# Nanobody mutations against an archaeal TATA-box-binding protein

The target is the TATA-box-binding protein of Thermoplasmata, which recognizes promoter DNA at the start of transcription. The site considered here is a face of β-strands and their neighboring loops.

Target sequence: MVDVVVENIVVSAQVADEIDLDKLSKELPEAQYNPDLFPGLTIRSVSPRAAVILFSNGKAVCTGAKNIGDARDAVKKVCGMLGSKGFAVNKNPRVTVQNMVVSTNLKRDIDLGSIADSLKTKVEYEPERFPGLVYRTESDVVLLVFNSGRVVGTGGKSKKEMEMALKGLMEEISSIGVIEK

The binder is a 125-residue nanobody with variable loops CDR1, CDR2 and CDR3. Numbering is sequential along each chain, rather than by an antibody scheme.

Starting nanobody sequence: DVQLVESGGGLVQPGGSLRLSCAASGRTLVTLLEGWFRQAPGKAREFVVAIIGGVKTKDAVSLEGRFTISRDNAKNTVYLQINSLRPEDTAVYYCASFGYDLLDLDDLPFSKLYWGQGTLVTVSS

Backbone model:
């Protein structure tokens, strides 16, 4: 049984029908807004630790939180701030998980070369360019496997989805017999 | 390393259409926004259209309705469809990706803005 750690959650929410980002940037000098370089206005938070990016169509994207509660709290705080400045906002927007990054450790050394030889087109392994092995699942989930046993995964929308992908990887690796005791 | 490569630029007549492609290479990039900018001769670079937060194209932000964006996840490629082309659409078109590296998870805004080299679109009779 491996312990899966959530490293990042990306969520989105429709916080308004539209947002005048030029007006907001003038009223919120701590925000990062340079529309020539990036169409979003970024508000960074320390508690909870996150970045909320606002777009003119009223969409918000939140990244940097390590749990859904913190991501929701960051979005809610931005909605409250927008409301206090007179913007028409949805005070309780639906928050949707868009992506999740997890990590785990298989707690043993992994022979990546043997996995690549056995799984062939199911994996990408070019150690001169990238030290990890790229394992693509049948879903949108991608797992990066390192010889130390560290695995970094992304592409899922729930911890359970990521855990299922990791279980599948472990079953395939075990069937090859590349794990040393 | 992340590389973005645009293609599909060229000479077109006014009223025509063109589809630009942006192929991303890189094993560890997770994108928060993918989109297109353009720079006309003698002007500042300007935003055209983007897909926000990895969501489907219906949540795109666009300069105007003649520009639409789509994504082919299997090819890791983003497309810009430009319709009803006008001479003022003449510009170098750049794809951009705003995201983070899976191997650098320690920093709370660990986002970076990645740019392609650009592809030239010329609209002339």
């Amino acid at each position: 049984m491996v312990d899966v750690v959530v490293e990042n959650i990306v969520v989105s929410a429709q916080v308004a029908d539209e947002i005048d980002l030029d007006k907001l940037s003038k009223e919120l000098p701590e925000a990062q807004y340079n529309p020539d370089l990036f169409p979003g206005l970024t508000i960074r938070s320390v508690s909870p630790r996150a970045a909320v990016i606002l777009f003119s169509n009223g969409k918000a994207v939140c990244t940097g939180a390590k749990n859904i509660g913190d991501a929701r709290d960051a979005v809610k705080k931005v909605c409250g701030m927008l409301g206090s400045k007179g913007f028409a906002v949805n005070k309780n927007p639906r928050v949707t998980v868009q992506n999740m990054v997890v990590s785990t450790n298989l707690k043993r050394d992994i022979d990546l070369g043997s996995i690549a030889d056995s799984l062939k087109t199911k994996v990408e392994y070019e150690p001169e360019r990238f030290p990890g092995l790229v394992y693509r699942t049948e879903s949108d989930v991608v797992l990066l496997v390192f010889n130390s046993g560290r695995v970094v995964g992304t592409g899922g929308k729930s911890k359970k989805e990521m855990e299922m992908a990791l279980k599948g990887l472990m079953e395939e690796i075990s069937s090859i017999g590349v794990i040393e005791k | 390393d992340v590389q973005l490569v645009e293609s599909g630029g060229g000479l077109v007549q006014p009223g025509g259409s063109l589809r630009l492609s942006c192929a991303a290479s890189g094993r560890t990039l997770v994108t928060l926004l993918e989109g297109w900018f353009r720079q006309a001769p003698g002007k500042a670079r300007e935003f055209v259209v983007a897909i926000i937060g990895g969501v489907k194209t219906k949540d795109a932000v666009s300069l105007e309705g003649r520009f639409t964006i789509s994504r082919d996840n299997a090819k890791n490629t983003v497309y810009l469809q430009i319709n009803s082309l006008r001479p003022e659409d003449t510009a170098v078109y750049y794809c951009a990706s705003f995201g983070y590296d899976l191997l650098d998870l320690d920093d709370l805004p660990f986002s970076k803005l990645y740019w392609g080299q650009g592809t030239l679109v010329t609209v002339s009779s």

All structures and binding effects here are computed predictions, not experimental measurements. Each candidate is made from the best design so far, called the parent, and compared with it. Mutations always refer to the binder.

## F98W+Y100R+F110Y

Problem: What happens when three aromatic residues of CDR3 are replaced together?

Solution: The calculation disfavors this candidate, so the starting design remains the parent. Neither can be placed reliably on the target, which leaves no contacts to explain the difference.

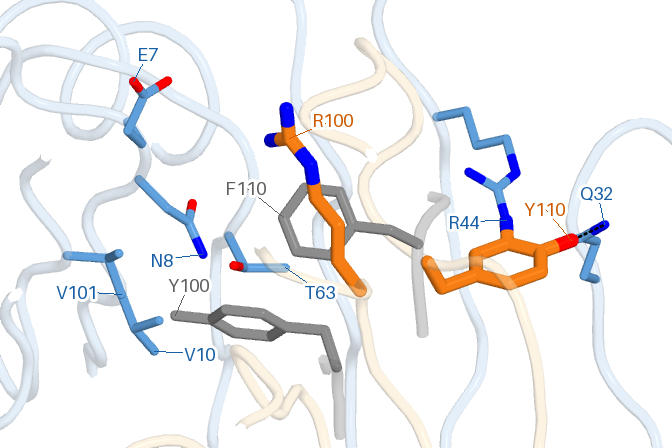
F110Y and Y100R near target Asn8, Val10, Arg44, Thr63 and Val101, with old side chains gray, new ones orange and target residues blue. Each close-up shows one of several predicted models, with close polar atoms joined by dashes; the discussion ignores those that don't recur across predictions.

## G53I

Problem: How does replacing a CDR2 glycine with isoleucine affect the design?

Solution: G53I is favored by the calculation and is carried forward. The nanobody now has a well-defined position, with its Ile53 resting against target Val10, Val61 and Gln98. Glycine has no side chain to offer this largely nonpolar patch, so the branched hydrocarbon plausibly supplies a missing anchor.

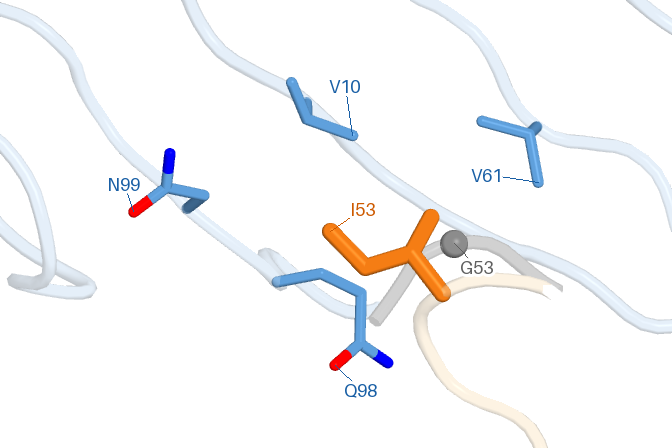
G53I beside target Val10, Val61, Gln98 and Asn99.

## T28S+F98V

Problem: What follows from smaller side chains at position 28 in CDR1 and position 98 in CDR3?

Solution: The pair is disfavored, and the parent stays. In the parent, binder Thr28 touches target Phe130, while binder Phe98 lies against target Phe38 and Ile53. The candidate has no dependable placement. Both mutations remove nonpolar surface, a possible cause, but their effects cannot be separated.

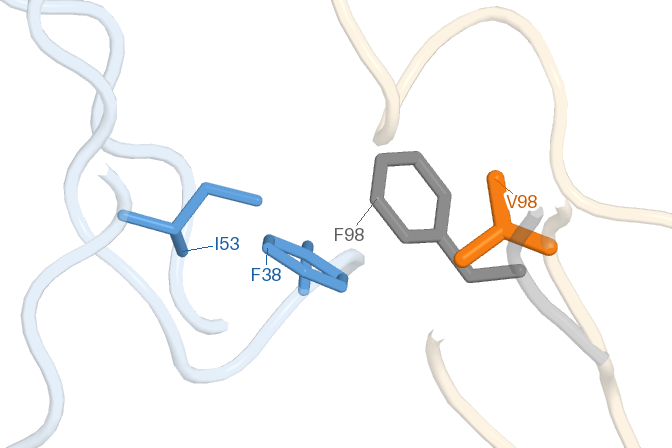
F98V near target Phe38 and Ile53, with the candidate laid onto the parent's pose.

## F110P

Problem: How does proline compare with phenylalanine at position 110 of CDR3?

Solution: The calculation favors proline, and this candidate becomes the parent. Binder Phe110 only grazes target Arg44, whereas Pro110 has a backbone hydrogen bond with it and contacts target Thr63. Neighboring binder Pro109 also settles against target Ala50 and Ala51. Proline restricts the backbone, so consecutive prolines may hold the loop in a shape that fits.

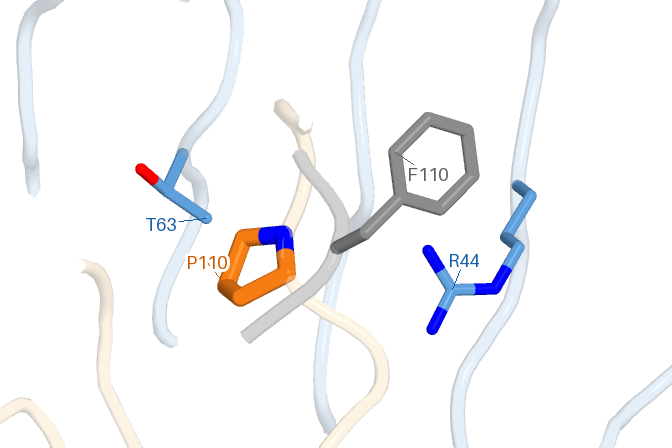
F110P beside target Arg44 and Thr63.

## T28I

Problem: What does exchanging threonine for the more hydrophobic isoleucine do in CDR1?

Solution: T28I is disfavored by the calculation and is dropped. The side chain trades target Phe130 for target Leu144. Binder Arg27 loses its salt bridge with target Glu124, and binder Pro110 loses its backbone hydrogen bond with target Arg44. The larger residue seems to shift the binder at the expense of polar contacts.

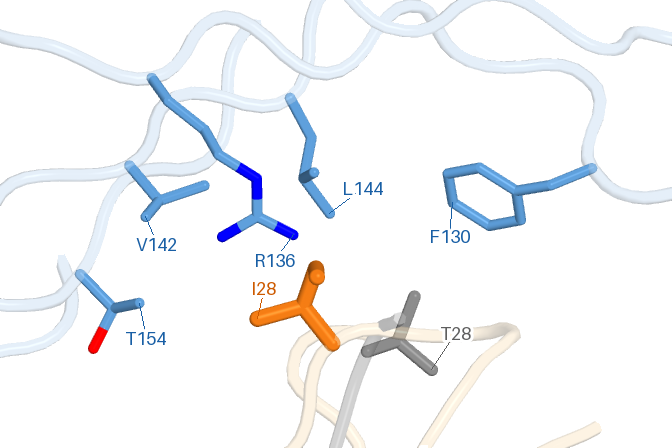
T28I among target Phe130, Arg136, Val142, Leu144 and Thr154.

## V55E

Problem: What is the effect of an acidic residue at position 55 of CDR2?

Solution: The calculation finds little to choose between them, so the parent keeps Val55. Like valine, glutamate lies against target Lys59, and it adds a hydrogen bond to target Asn57. Binder Ile52 also reaches that lysine. The cost of stripping water from a charged group may offset these gains.

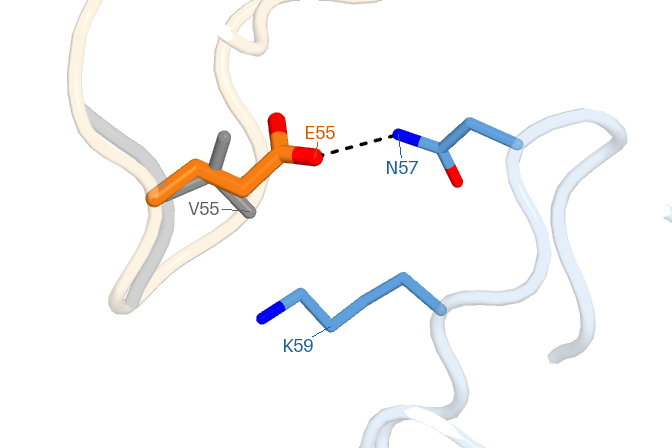
V55E beside target Asn57 and Lys59.

## K112Y

Problem: How does the design respond when a CDR3 lysine becomes tyrosine?

Solution: This candidate is disfavored and set aside. Neither side chain makes lasting contact with the target, so the effect is probably indirect. Binder Leu108 leaves target Asn8, and binder Pro109 moves from target Arg49 and Ala50 to Arg44, suggesting a rearranged loop. A new backbone hydrogen bond between binder Asp59 and target Asn57 apparently does not compensate.

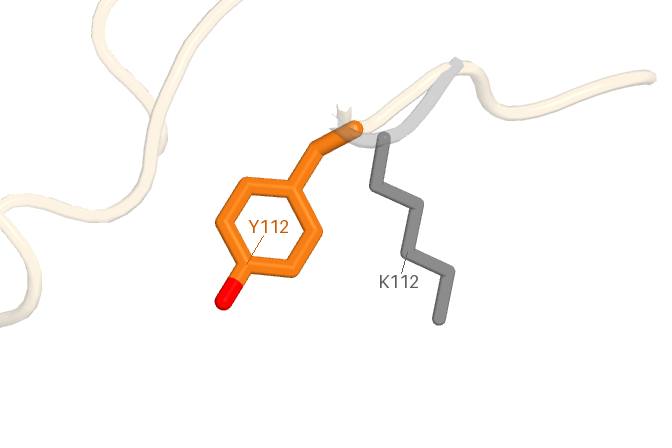
K112Y with the parent laid onto the candidate's pose, and no target residue near enough to draw.

## V55E+F98Q+L102I

Problem: What happens when glutamate at position 55 is combined with two CDR3 mutations?

Solution: The combination is favored by the calculation, and all three mutations enter the parent. Binder Glu55 hydrogen-bonds to target Asn57 and forms a salt bridge with target Lys59. Binder Gln98 keeps phenylalanine's contact with target Phe38 but not with target Ile53. Binder Ile102 occupies the same patch as leucine: target Val101, Leu144, Val152 and Thr154.

Elsewhere, binder Leu32 gains target Val61 and binder Leu103 gains target Val152, suggesting a closer fit. V55E alone is neutral, so the gain probably involves the CDR3 changes, though no single mutation can be credited.

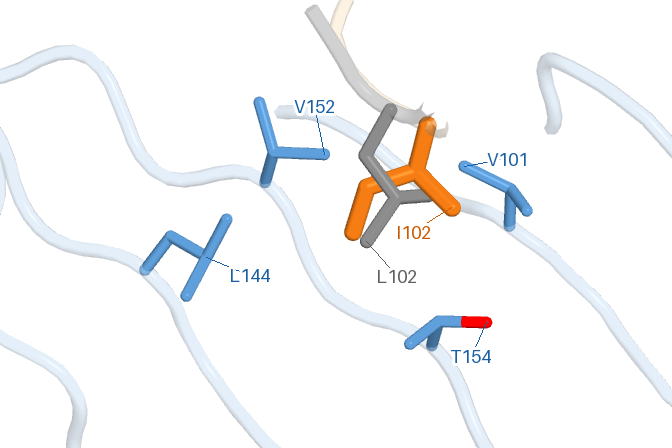
L102I against target Val101, Leu144, Val152 and Thr154.

## L33P+Y100F

Problem: What comes of putting proline in CDR1 while removing a tyrosine hydroxyl in CDR3?

Solution: The calculation strongly disfavors the pair, and neither mutation is kept. In the parent, binder Leu33 nestles against target Phe38, Pro39 and Phe55. Binder Tyr100 covers target Val10 and Val101 and hydrogen-bonds to target Asn8. The candidate's placement is uncertain. Proline may distort CDR1, and phenylalanine has no hydroxyl to donate a bond; either could be responsible.

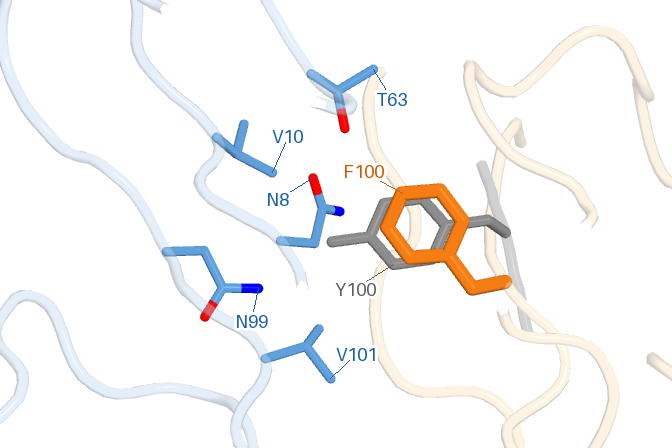
Y100F near target Asn8, Val10, Thr63, Asn99 and Val101.

## I53P

Problem: How does proline compare with isoleucine at position 53 of CDR2?

Solution: Proline is heavily disfavored, so isoleucine stays. Binder Pro53 still touches target Gln98 but no longer reaches target Val10 or Val61. Binder Tyr100 also loses target Val10, and binder Pro109 loses target Ala50. Despite new contacts elsewhere, including binder Ile52 with target Val61, the result suggests that position 53 needs a projecting nonpolar side chain, which both glycine and proline lack.

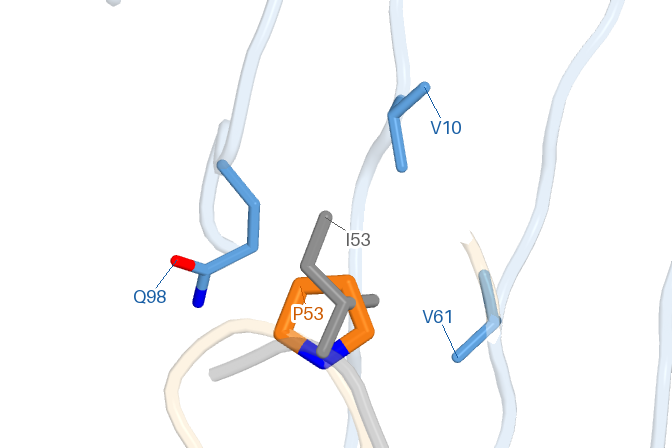
I53P beside target Val10, Val61 and Gln98.

## L108D

Problem: What does swapping a CDR3 leucine for aspartate do?

Solution: The calculation favors L108D, which joins the parent. Binder Leu108 lies against target Asn8 and Arg49, whereas aspartate gives up the asparagine and forms a salt bridge with the arginine. Binder Leu32 also gains contact with target Ile53. A carboxylate complements this positively charged loop residue, which likely explains the preference.

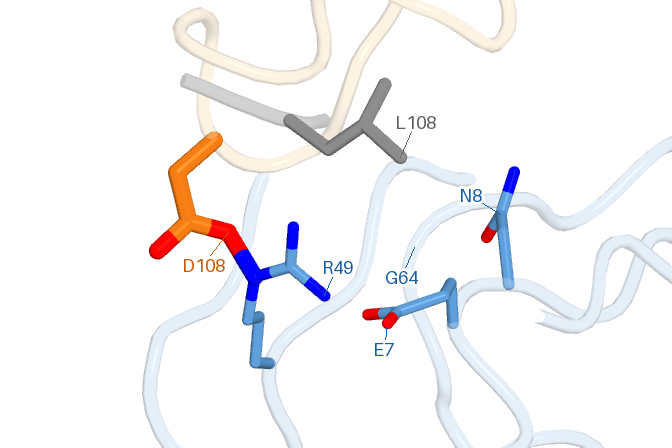
L108D near target Glu7, Asn8, Arg49 and Gly64.

## I102W

Problem: How does tryptophan fare at position 102 of CDR3?

Solution: It is disfavored by a wide margin, and the parent is unchanged. Binder Trp102 retains target Val101, Leu144, Val152 and Thr154 and adds Gly153. However, CDR1 loses ground: binder Thr28 leaves target Phe130, although binder Arg27 now touches it, and binder Leu32 leaves target Ile53 and Val61. The bulky ring appears to keep its own contacts while displacing another loop.

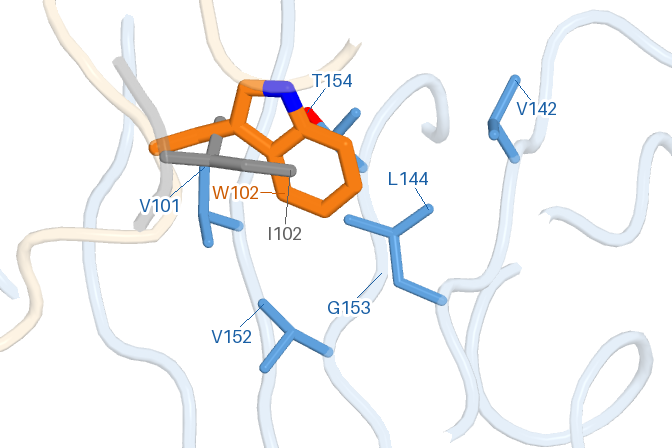
I102W among target Val101, Val142, Leu144, Val152, Gly153 and Thr154.

## I102H

Problem: How does histidine, a smaller and more polar ring, fare at the same position?

Solution: The calculation strongly disfavors this candidate too, leaving Ile102 in place. Binder His102 touches target Val101 and Val152 but loses Leu144 and Thr154. Binder Thr28 and Leu32 lose the same contacts as with tryptophan. Since leucine and isoleucine both fit, this patch seems to prefer a medium aliphatic side chain to a flat ring.

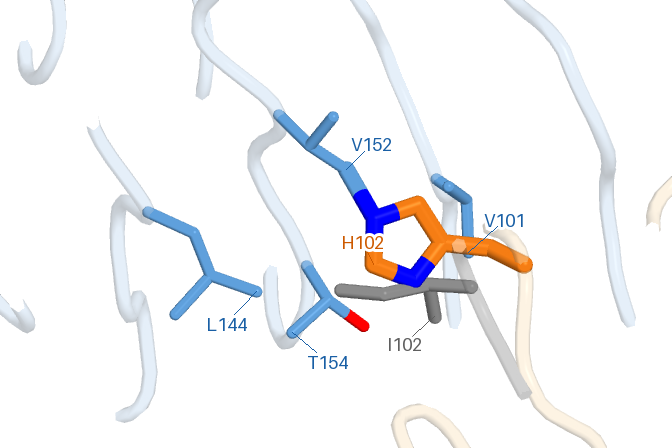
I102H beside target Val101, Leu144, Val152 and Thr154.

## L33V+D107R+L113I

Problem: What results from two aliphatic swaps, in CDR1 and CDR3, plus a charge reversal in CDR3?

Solution: The calculation has no clear preference, and the parent is retained. Binder Val33 keeps target Phe38 and Phe55 but loses Pro39. Binder Asp107 only brushes target Arg49, while Arg107 has a backbone hydrogen bond with it. Binder Ile113 touches target Phe38, as leucine does. The mutations may each be mild, or they may cancel.

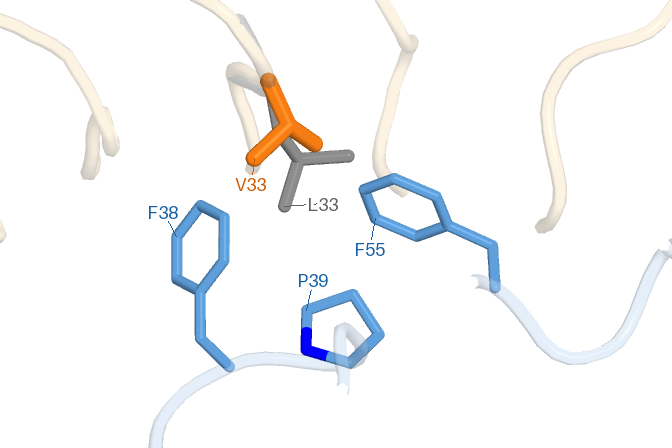
L33V near target Phe38, Pro39 and Phe55.

## G54M+L103I

Problem: What happens when a CDR2 glycine becomes methionine and a CDR3 leucine becomes isoleucine?

Solution: This pair is sharply disfavored by the calculation and is discarded. In the parent, binder Gly54 just skims target Gln98, and binder Leu103 sits among target Phe130, Leu144, Phe146 and Val152. The candidate has no reliable binding position. Methionine may crowd CDR2, or isoleucine's branching near the backbone may suit the hydrophobic cluster poorly.

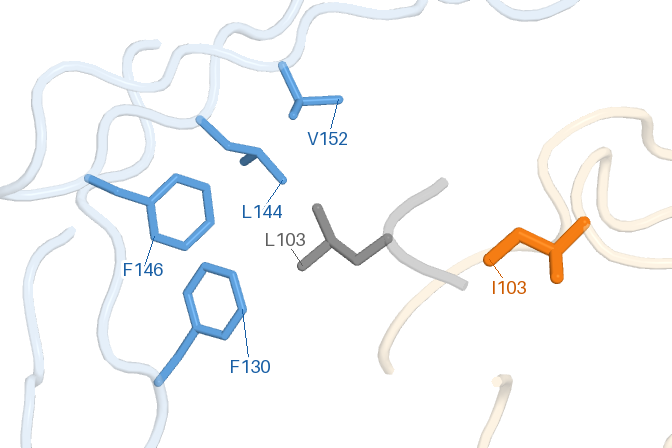
L103I near target Phe130, Leu144, Phe146 and Val152, with the candidate laid onto the parent's pose.

## D108T+P109N

Problem: What is the effect of neutral polar residues at positions 108 and 109 of CDR3?

Solution: The candidate is neither favored nor disfavored, so the parent stands. Binder Thr108 loses the salt bridge to target Arg49 and only grazes target Arg44. Binder Asn109 hydrogen-bonds to that Arg44, as proline does through a backbone bond, but gives up target Arg49, Ala50 and Ala51.

Meanwhile, binder Asp107 forms a salt bridge with target Lys66, and binder Pro110 gains target Ala51 and Thr63. The loop apparently finds a comparable alternative arrangement.

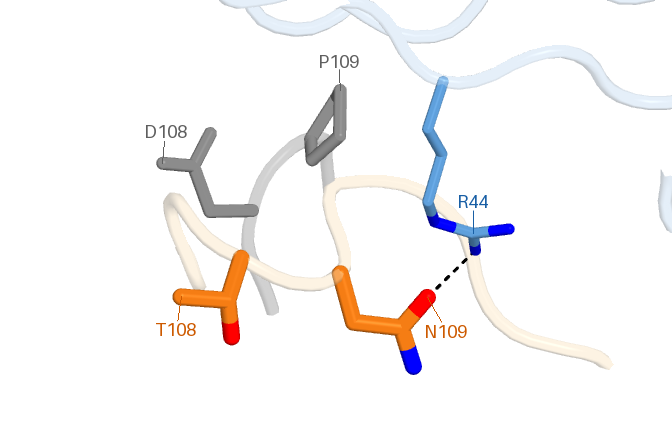
D108T+P109N near target Arg44, with the parent laid onto the candidate's pose.

## E34D+S111T

Problem: What comes of shortening an acidic side chain in CDR1 and adding a methyl group in CDR3?

Solution: The calculation favors this candidate, making it the parent. Binder position 34 has no persistent target contact with either residue. Binder Thr111 lightly touches target Arg44 and Ile53, as serine does, and also Thr63. Binder framework residue Phe37 loses target Leu37. These contacts do not explain the gain, and neither mutation is tested alone.

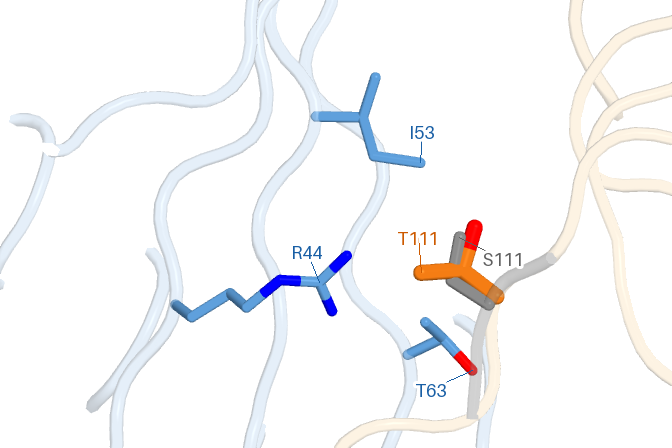
S111T near target Arg44, Ile53 and Thr63.

## V30N+E55V+Q98F

Problem: What happens when CDR1 gains an asparagine while positions 55 and 98 revert to their starting residues?

Solution: The calculation disfavors the set strongly, and the parent is kept. Binder Val30 rests against target Asn99 and Thr154, whereas Asn30 has only a hydrogen bond to the threonine. Binder Val55 touches target Lys59 but loses the bond to Asn57. Binder Phe98 contacts target Phe38 and Ile53, as Gln98 does in this parent.

Binder Phe37 and Phe47 gain target Leu37 and Pro39, respectively, but binder Ile52 loses target Lys59 and binder Tyr100 loses its bond to target Asn8. Both restored residues occur in earlier parents, which makes V30N a suspect without isolating it.

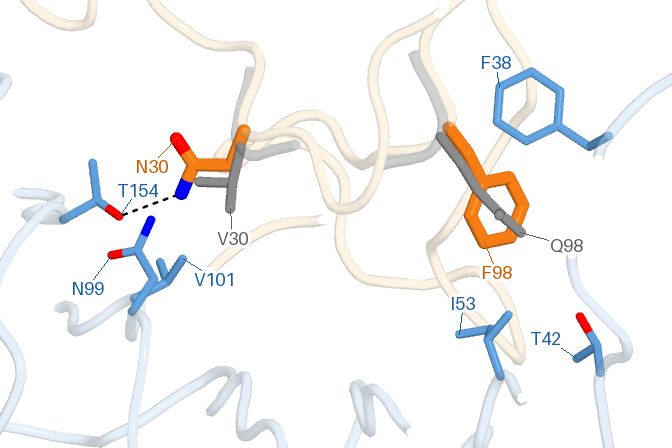
V30N and Q98F with target Phe38, Thr42, Ile53, Asn99, Val101 and Thr154.

## The resulting design

The best design carries E34D+G53I+V55E+F98Q+L102I+L108D+F110P+S111T. The calculation favors it far above the start and models its interface with confidence.

Final nanobody sequence: DVQLVESGGGLVQPGGSLRLSCAASGRTLVTLLDGWFRQAPGKAREFVVAIIIGEKTKDAVSLEGRFTISRDNAKNTVYLQINSLRPEDTAVYYCASQGYDILDLDDDPPTKLYWGQGTLVTVSS

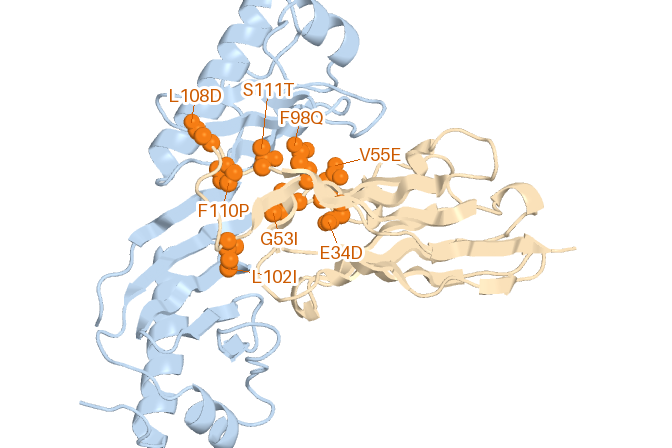
The whole final complex, with the target pale blue, the binder pale orange and side chains that differ from the start as orange spheres.

## What this target wants from a binder

The predictions favor aliphatic side chains on the target's strands. Binder Ile53 covers target Val10 and Val61, while binder Ile102 covers target Val101, Leu144 and Val152. Binder Leu103 against target Phe130 and Phe146, Leu33 against target Phe38 and Phe55, and Tyr100 with its bond to target Asn8 also contribute to the modelled interface, although they are only changed in combinations.

Around this core, the predictions favor complementary polar groups: binder Asp108 with target Arg49, binder Arg27 with target Glu124, and binder Glu55, neutral by itself, with target Asn57. Proline is preferred to phenylalanine at binder position 110, and positions 108 and 109 allow an alternative pairing.

The predictions argue against glycine or proline at binder position 53, tryptophan or histidine at 102, isoleucine at 28 and tyrosine at 112. They favor side chains that fit their own patch while leaving the other loops in place.